# Interface substitutions in a minibinder against a GyrI-like protein

Target, a GyrI-like domain-containing protein from a Hyphomicrobiaceae bacterium: MNMAVRETVCMAGRERNLQSSFVYLRPTQLVSYRIVGPYEQSASSAWQLMFDWLDANGLRGIVDRGYGLAHDDPRVTPAEHCRYDACIEIPNAPQEKWQHMMPQRLPGGAYHRHRHVGPHSTIGSEIRRIRESWNAPNGLVVAVGRPLVEIYMDDPKFCEPENLRTDLCLPVAFARESV

Starting minibinder, 69 residues: MFPKEDVPEIVELAKIVLKLAKEMGASPKTIKKVEEKLKEAEEALAEGGELAPDSDPDEDPYFSLSLTD

Folding the sequences together gives this model.
């Protein structure tokens, strides 16, 4: 990829609106590599498996978005039991090339989206801040049973760390009782 | 496209966000935007149709309900 094309792809997201908002996510079928363990290690390991697969199949730079599913809250789940899925949408490739990956579903539903720009190494601390600061506005509580969804808009192979765009989607549910 | 079975929950979310926007004293422009999103979801619900994500590439795969302009 020449420098002009790389810079255009990388810089487009830096000017997007960085404010948080409520969103409803469209459900999507995914394929995944899962690693269980502390998210600091498991997320990078799972994505290395996915990047290796993408490179081997000529799809690195073609797949539009990555999805990280963090299924467990480390404040209440021991780190060695936290489940992380590095996911892509079902790729445009023959099924035998991806059928070894675990099927997964991007769970649709209500989320509070927090737009992050910066190195992927800073995502963990931002997620901790988001969870710790959530105060259930208008009775919207963190949904138990749905993962926190990370949506990766940029591939670190083609984008400088300070420009990496990641949406951090906290799952929310309506309270049973009015507040 | 959002599945039609999800549209009732999208309408419910939009109603809650509209209430929050009014309680927070959001600008008339912001309230109008949330009202338009609610109307879009309500029309899809009434027609039994599917609801499309926002057209902005940065907003796919979302149906977005922003509390700021």
């Amino acid at each position: 990829m020449n420098m002009a094309v790389r810079e255009t792809v990388c810089m487009a997201g830096r000017e997007r609106n960085l404010q948080s908002s409520f969103v409803y996510l469209r459900p999507t079928q995914l394929v995944s590599y899962r690693i269980v363990g502390p998210y600091e290690q498991s997320a990078s390991s799972a994505w290395q498996l996915m990047f290796d697969w993408l490179d081997a199949n000529g799809l690195r730079g073609i797949v539009d978005r990555g999805y990280g599913l963090a299924h467990d809250d480390p404040r209440v789940t021991p780190a060695e039991h936290c489940r992380y899925d590095a996911c892509i949408e079902i790729p445009n490739a023959p099924q035998e090339k991806w059928q070894h990956m675990m099927p997964q579903r991007l769970p649709g539903g209500a989320y509070h989206r927090h737009r992050h720009v910066g190195p992927h190494s800073t995502i963990g601390s931002e997620i901790r801040r988001i969870r710790e600061s959530w105060n259930a506005p208008n009775g919207l509580v963190v949904a138990v049973g749905r993962p926190l969804v990370e949506i990766y808009m940029d591939d670190p192979k083609f984008c400088e760390p300070e420009n990496l765009r990641t949406d951090l989607c906290l799952p929310v549910a309506f309270a049973r009782e009015s507040v | 496209m959002f599945p039609k079975e999800d549209v009732p929950e999208i309408v419910e979310l939009a109603k809650i966000v509209l209430k929050l926007a009014k309680e927070m004293g959001a600008s008339p422009k912001t309230i109008k935007k949330v009202e338009e999103k609610l109307k879009e979801a309500e029309e899809a619900l009434a027609e039994g149709g599917e609801l499309a994500p926002d057209s902005d590439p940065d907003e796919d795969p979302y149906f977005s309900l922003s509390l700021t302009d």

The site centres on the target strand running from Ser21 to Leu25, which pairs with a short binder strand. The binder's first helix covers target Phe22, Tyr24, Ala110, Leu140 and Phe174, while an acidic binder loop faces target Arg26, Arg65, Arg113, Arg115 and Arg165.

All structures and outcomes are computed, with each substitution judged from a predicted interface and none measured. Each candidate is built from, and compared with, the best design so far, called the reference.

## The acidic loop and its surroundings

The first candidate combines Asp60 to Ser with Ser66 to Asn. Asp60 forms a salt bridge with target Arg26, and Ser66 only grazes target Ser21. Predicted affinity increases, and both substitutions enter the reference. Ser60 hydrogen-bonds to target Arg65, and Asn66 to target Ser21 and Arg113. The longer reach of the amide may help, although neither substitution can be credited alone.

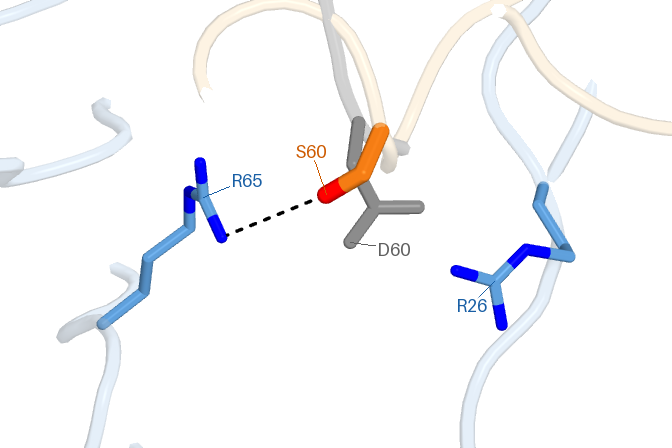
Asp60 to Ser beside target Arg26 and Arg65, with the old side chain gray, the new one orange and target residues blue. Here and below, any dashes link polar atoms that lie close in one sampled model; the text follows the consensus of the predictions, so the two can differ.

Glu9 to Asp in the helix accompanies Pro61 to Phe in the loop. Glu9 hydrogen-bonds to target Tyr24, while Pro61 shares a backbone hydrogen bond with target Arg26. This candidate is predicted to bind far worse. Both bonds disappear, and the shorter Asp9 lies near the like charge of target Glu177. Phe61 meets target Val23, Leu25 and Arg113, apparently without compensating.

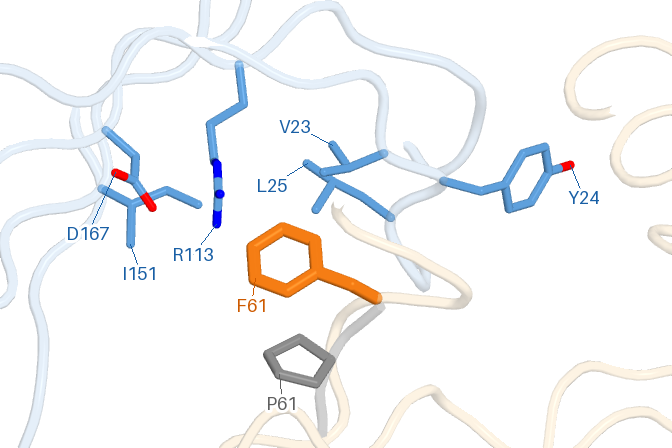
Pro61 to Phe near target Val23, Leu25 and Arg113, with the old binder overlaid on the new pose.

Leu13 to Asn is paired with Tyr62 to Ser. Helical Leu13 nestles among target Tyr24, Ala110, Leu140 and Phe174. Tyr62, on the strand, contacts target residues including Val23, Leu25 and Ile151 and hydrogen-bonds to target Asp167. Predicted affinity decreases sharply, and the binder cannot be placed reliably. Putting small polar side chains at hydrophobic patches is the likely cause, though their separate effects are unknown.

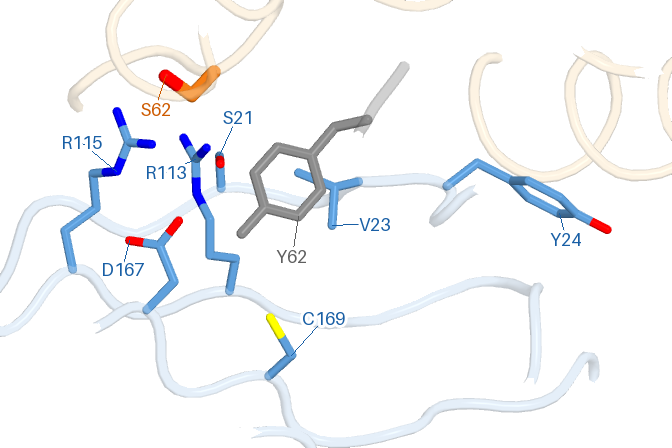
Tyr62 to Ser, overlaid on the earlier pose, near target Val23, Arg113, Asp167 and Cys169.

Another candidate carries Asp58 to Met and Ser64 to Thr. Loop residue Asp58 forms a salt bridge with target Arg165 and bonds through its backbone to target Arg115, whereas strand residue Ser64 makes only glancing contacts. Predicted affinity is essentially unchanged, so the reference stands. Met58 keeps the backbone bond and lies against target Arg115, Met153 and Arg165, and Thr64 meets target Val23. These nonpolar contacts may offset the lost charge pair.

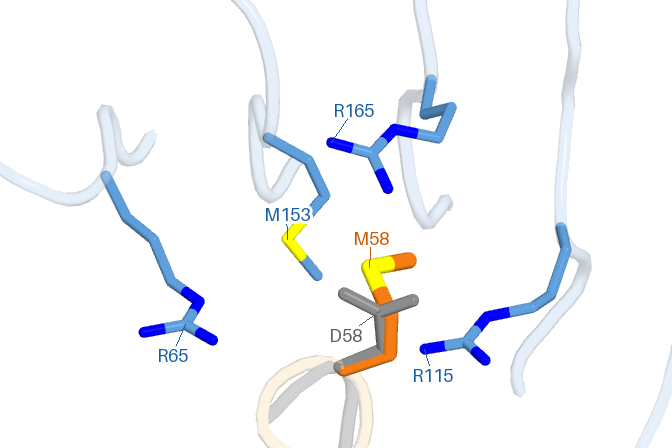
Asp58 to Met among target Arg65, Arg115, Met153 and Arg165.

## The paired strand and the N-terminus

Leu65 to Lys alters a strand residue that rests on target Phe22 and hydrogen-bonds to its backbone. A large decrease in predicted affinity follows. The binder repositions, and Lys65 finds no consistent partner. A charged side chain probably suits this aromatic surface less well than leucine does.

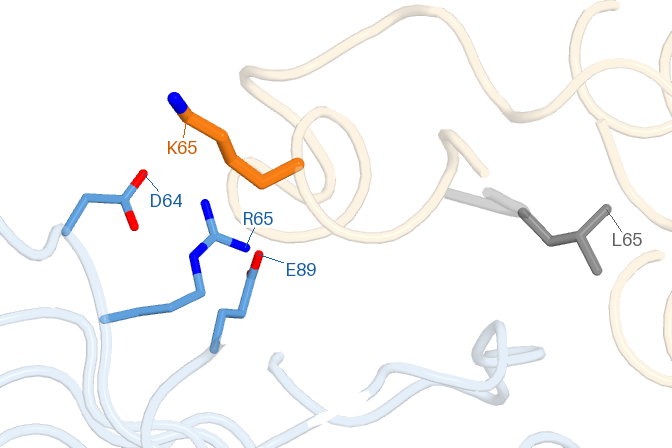
Leu65 to Lys with target Asp64, Arg65 and Glu89, the old binder overlaid on the new pose.

Leu65 to Asn places a neutral amide at the same contact with target Phe22. The binder is again predicted to bind much worse. It sits differently, with Asn65 disengaged. Since charged and neutral replacements behave alike, lost hydrophobic contact is the likelier explanation for both.

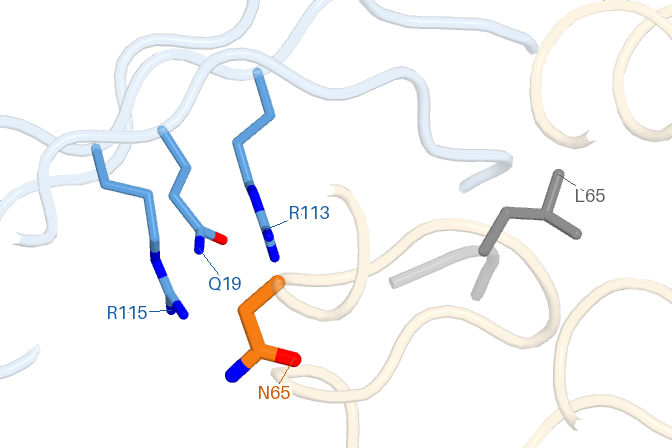
Leu65 to Asn with target Gln19, Arg113 and Arg115, the old binder overlaid on the new pose.

Phe2 to Leu comes with Phe63 to Leu. Phe2, in the N-terminal loop, leans on target Tyr24 and Arg26, and Phe63 pairs with the backbone of target Tyr24. Predicted affinity falls steeply, and no dependable arrangement of the complex emerges. Leucine is still hydrophobic, so ring size or shape may matter at one or both positions.

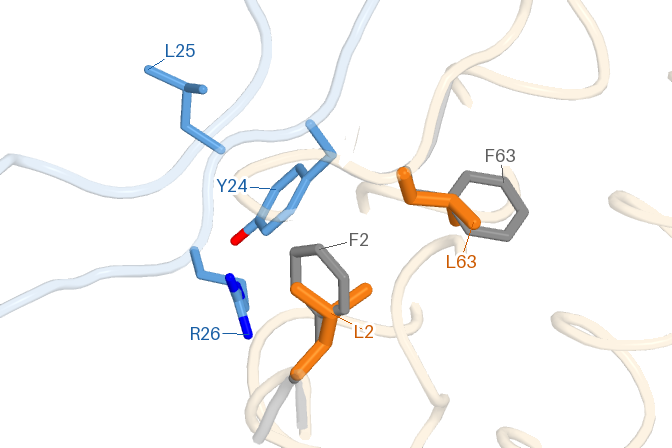
Phe2 to Leu and Phe63 to Leu around target Tyr24, Leu25 and Arg26.

Pro3 to Ala and Asp6 to Gly change residues that touch target Pro27 and Tyr24, respectively. The pair is predicted to bind far worse. Ala3 holds no lasting contact, and Gly6 scarcely reaches target Tyr24. Removing a proline and putting glycine in the helix may also loosen this end of the binder.

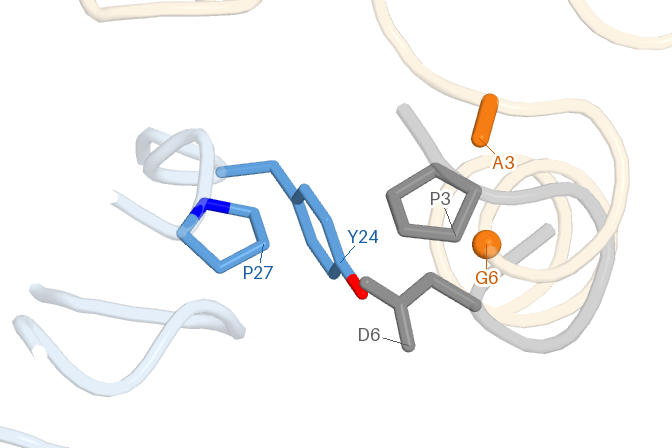
Pro3 to Ala and Asp6 to Gly beside target Tyr24 and Pro27.

## Around target Tyr24 and Arg26

Leu13 to Met changes the helix residue seated among target Tyr24, Ala110, Leu140 and Phe174. Predicted affinity decreases greatly. Met13 gains target Val23 but loses Leu140, and binder Ile16 and Leu20 lose target Gly139 and Pro137, respectively. Branched leucine may seat the helix better than flexible methionine.

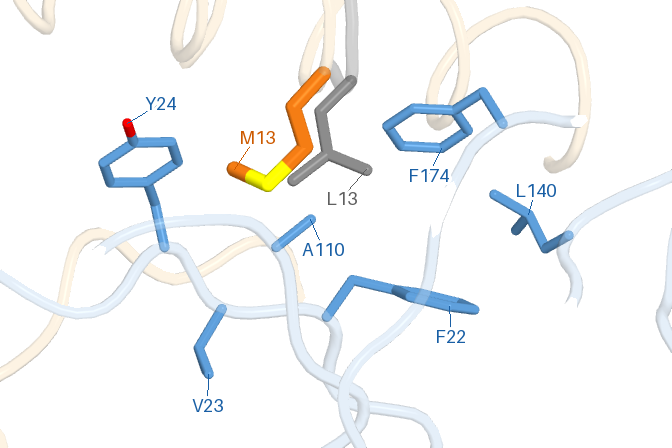
Leu13 to Met among target Val23, Tyr24, Ala110, Leu140 and Phe174.

Pro53 to Asp affects a loop residue that only brushes target Arg26. The candidate is predicted to bind much worse. Asp53 does form a salt bridge with that arginine, but binder Ser60 loses its bond to target Arg65, and some helix contacts lapse. Proline's restraint on the loop may be worth more than the added charge pair.

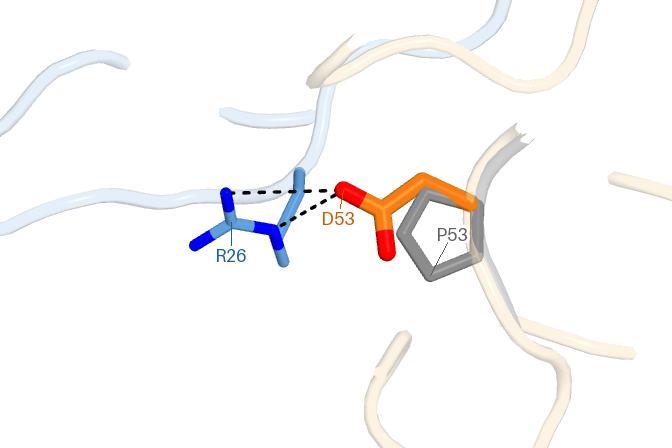
Pro53 to Asp next to target Arg26.

Phe63 to Val replaces the strand residue paired with target Tyr24, with no accompanying substitution. Predicted affinity drops sharply. Val63 bonds instead to the backbone of target Arg26 as the binder moves. The phenyl ring may help hold the strand in register, perhaps by supporting the binder's own fold.

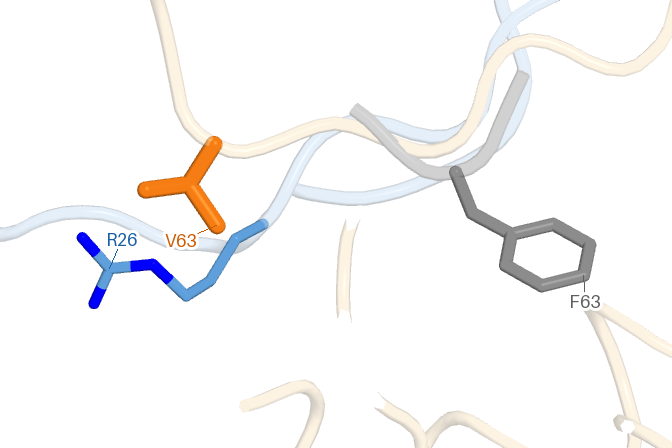
Phe63 to Val near target Arg26, with the old binder overlaid on the new pose.

Phe2 to Val changes the side chain lying against target Tyr24 and Arg26. The result is a large decrease in predicted affinity. Val2 does not stay in contact, and the binder settles differently. Valine is probably too short to span these residues, consistent with a need for the larger ring.

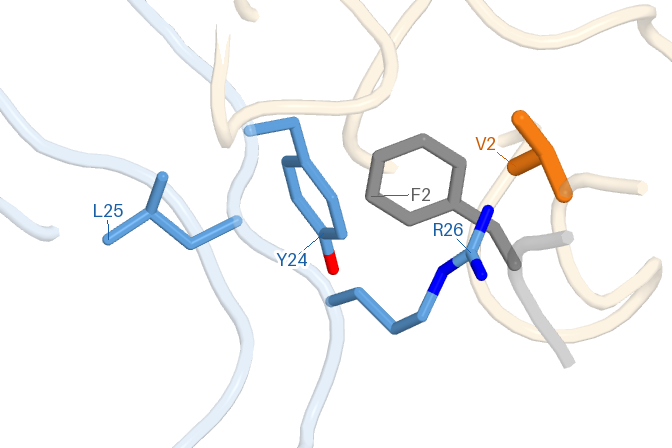
Phe2 to Val beside target Tyr24, Leu25 and Arg26.

Pro61 to Gln alters the loop residue that touches target Arg65 and bonds to the backbone of target Arg26. This candidate is predicted to bind better and becomes the reference. Gln61 keeps the backbone bond, which Phe61 lacks, and adds contact with target Leu25. Binder Asp58 takes over from Pro57 in bonding to target Arg65, while Ser60 releases that arginine. Glutamine may let the loop settle without disturbing strand pairing.

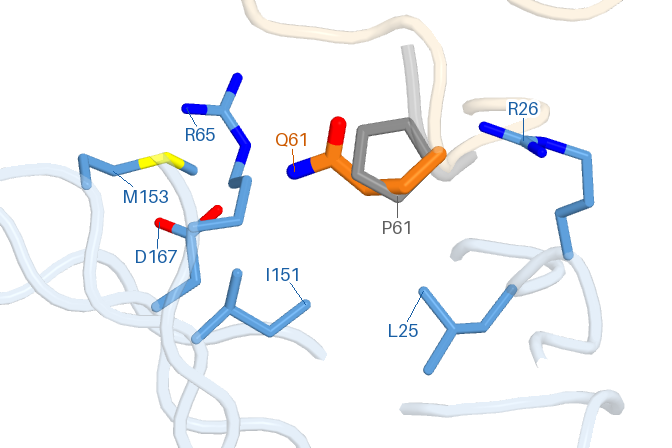
Pro61 to Gln near target Leu25, Arg26 and Arg65.

Ile10 to Trp is combined with Phe63 to Met. Helical Ile10 touches target Tyr24, whose backbone pairs with Phe63. Predicted affinity decreases steeply. Both new residues contact that tyrosine and the backbone bond persists, but binder Gln61 loses target Leu25, and Leu65 no longer rests on target Phe22. The bulky indole or the missing phenyl ring may distort the neighbouring fit.

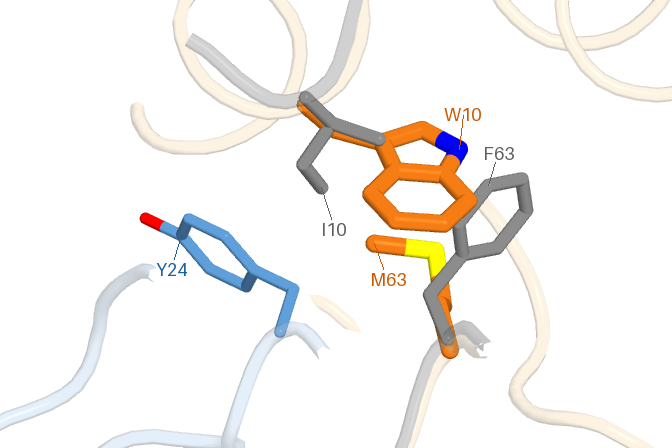
Ile10 to Trp and Phe63 to Met around target Tyr24.

Phe63 to Ala and Ser64 to Ala change adjacent strand residues, the first paired with target Tyr24 and the second skimming target Phe22, Val23 and Arg113. The candidate is predicted to bind far worse. Ala63 retains its backbone bond and Ala64 meets target Val23, but binder Leu65 loses its backbone bond to target Phe22. This fits a supporting role for the Phe63 ring, although Ala64 may contribute.

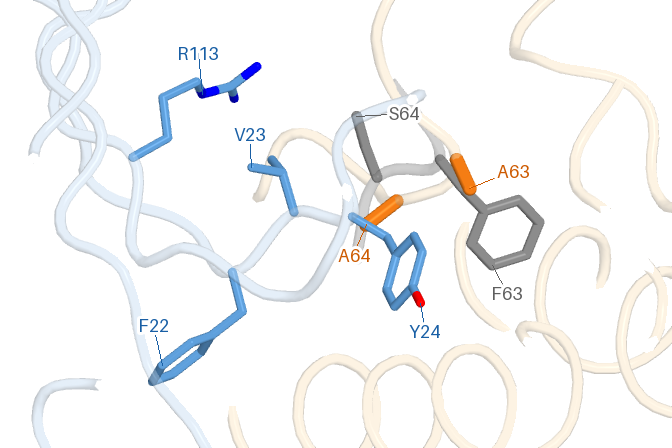
Phe63 to Ala and Ser64 to Ala beside target Phe22, Val23, Tyr24 and Arg113.

## The whole interface

The best design carries Asp60 to Ser, Pro61 to Gln and Ser66 to Asn. It is predicted to bind far better than the starting design, with a confidently modelled interface.

Final sequence: MFPKEDVPEIVELAKIVLKLAKEMGASPKTIKKVEEKLKEAEEALAEGGELAPDSDPDESQYFSLNLTD

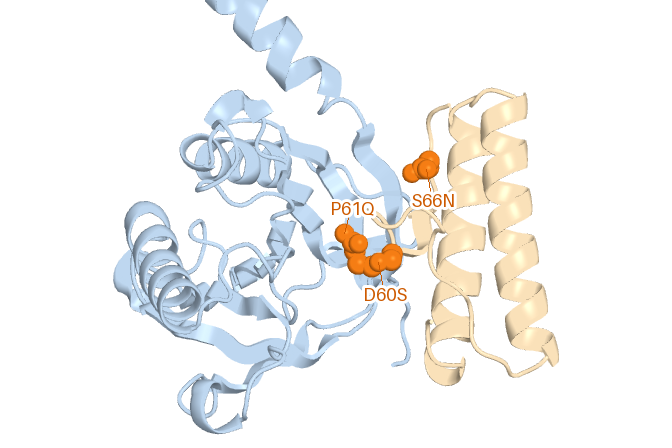
The final complex, with the target pale blue, the binder pale orange and the substituted side chains as orange spheres.

The predictions favor a binder that pairs with the backbone of target Phe22, Tyr24 and Arg26 through positions 65, 63 and 61, and covers the adjoining hydrophobic surface. Single substitutions support phenylalanine at binder positions 2 and 63, leucine at 13 and 65, proline at 53 and glutamine at 61. Evidence for Tyr62, Glu9, Ile10, Pro3, Asp6 and the neutral polar Ser60 and Asn66 comes only from paired substitutions. Binder Asp58 and Glu59 complement the target's arginines, though the charge at 58 appears dispensable.

The predictions disfavor polar residues at binder position 65, smaller replacements for the aromatic side chains, and new contacts gained at the expense of strand pairing or the seating of the helix.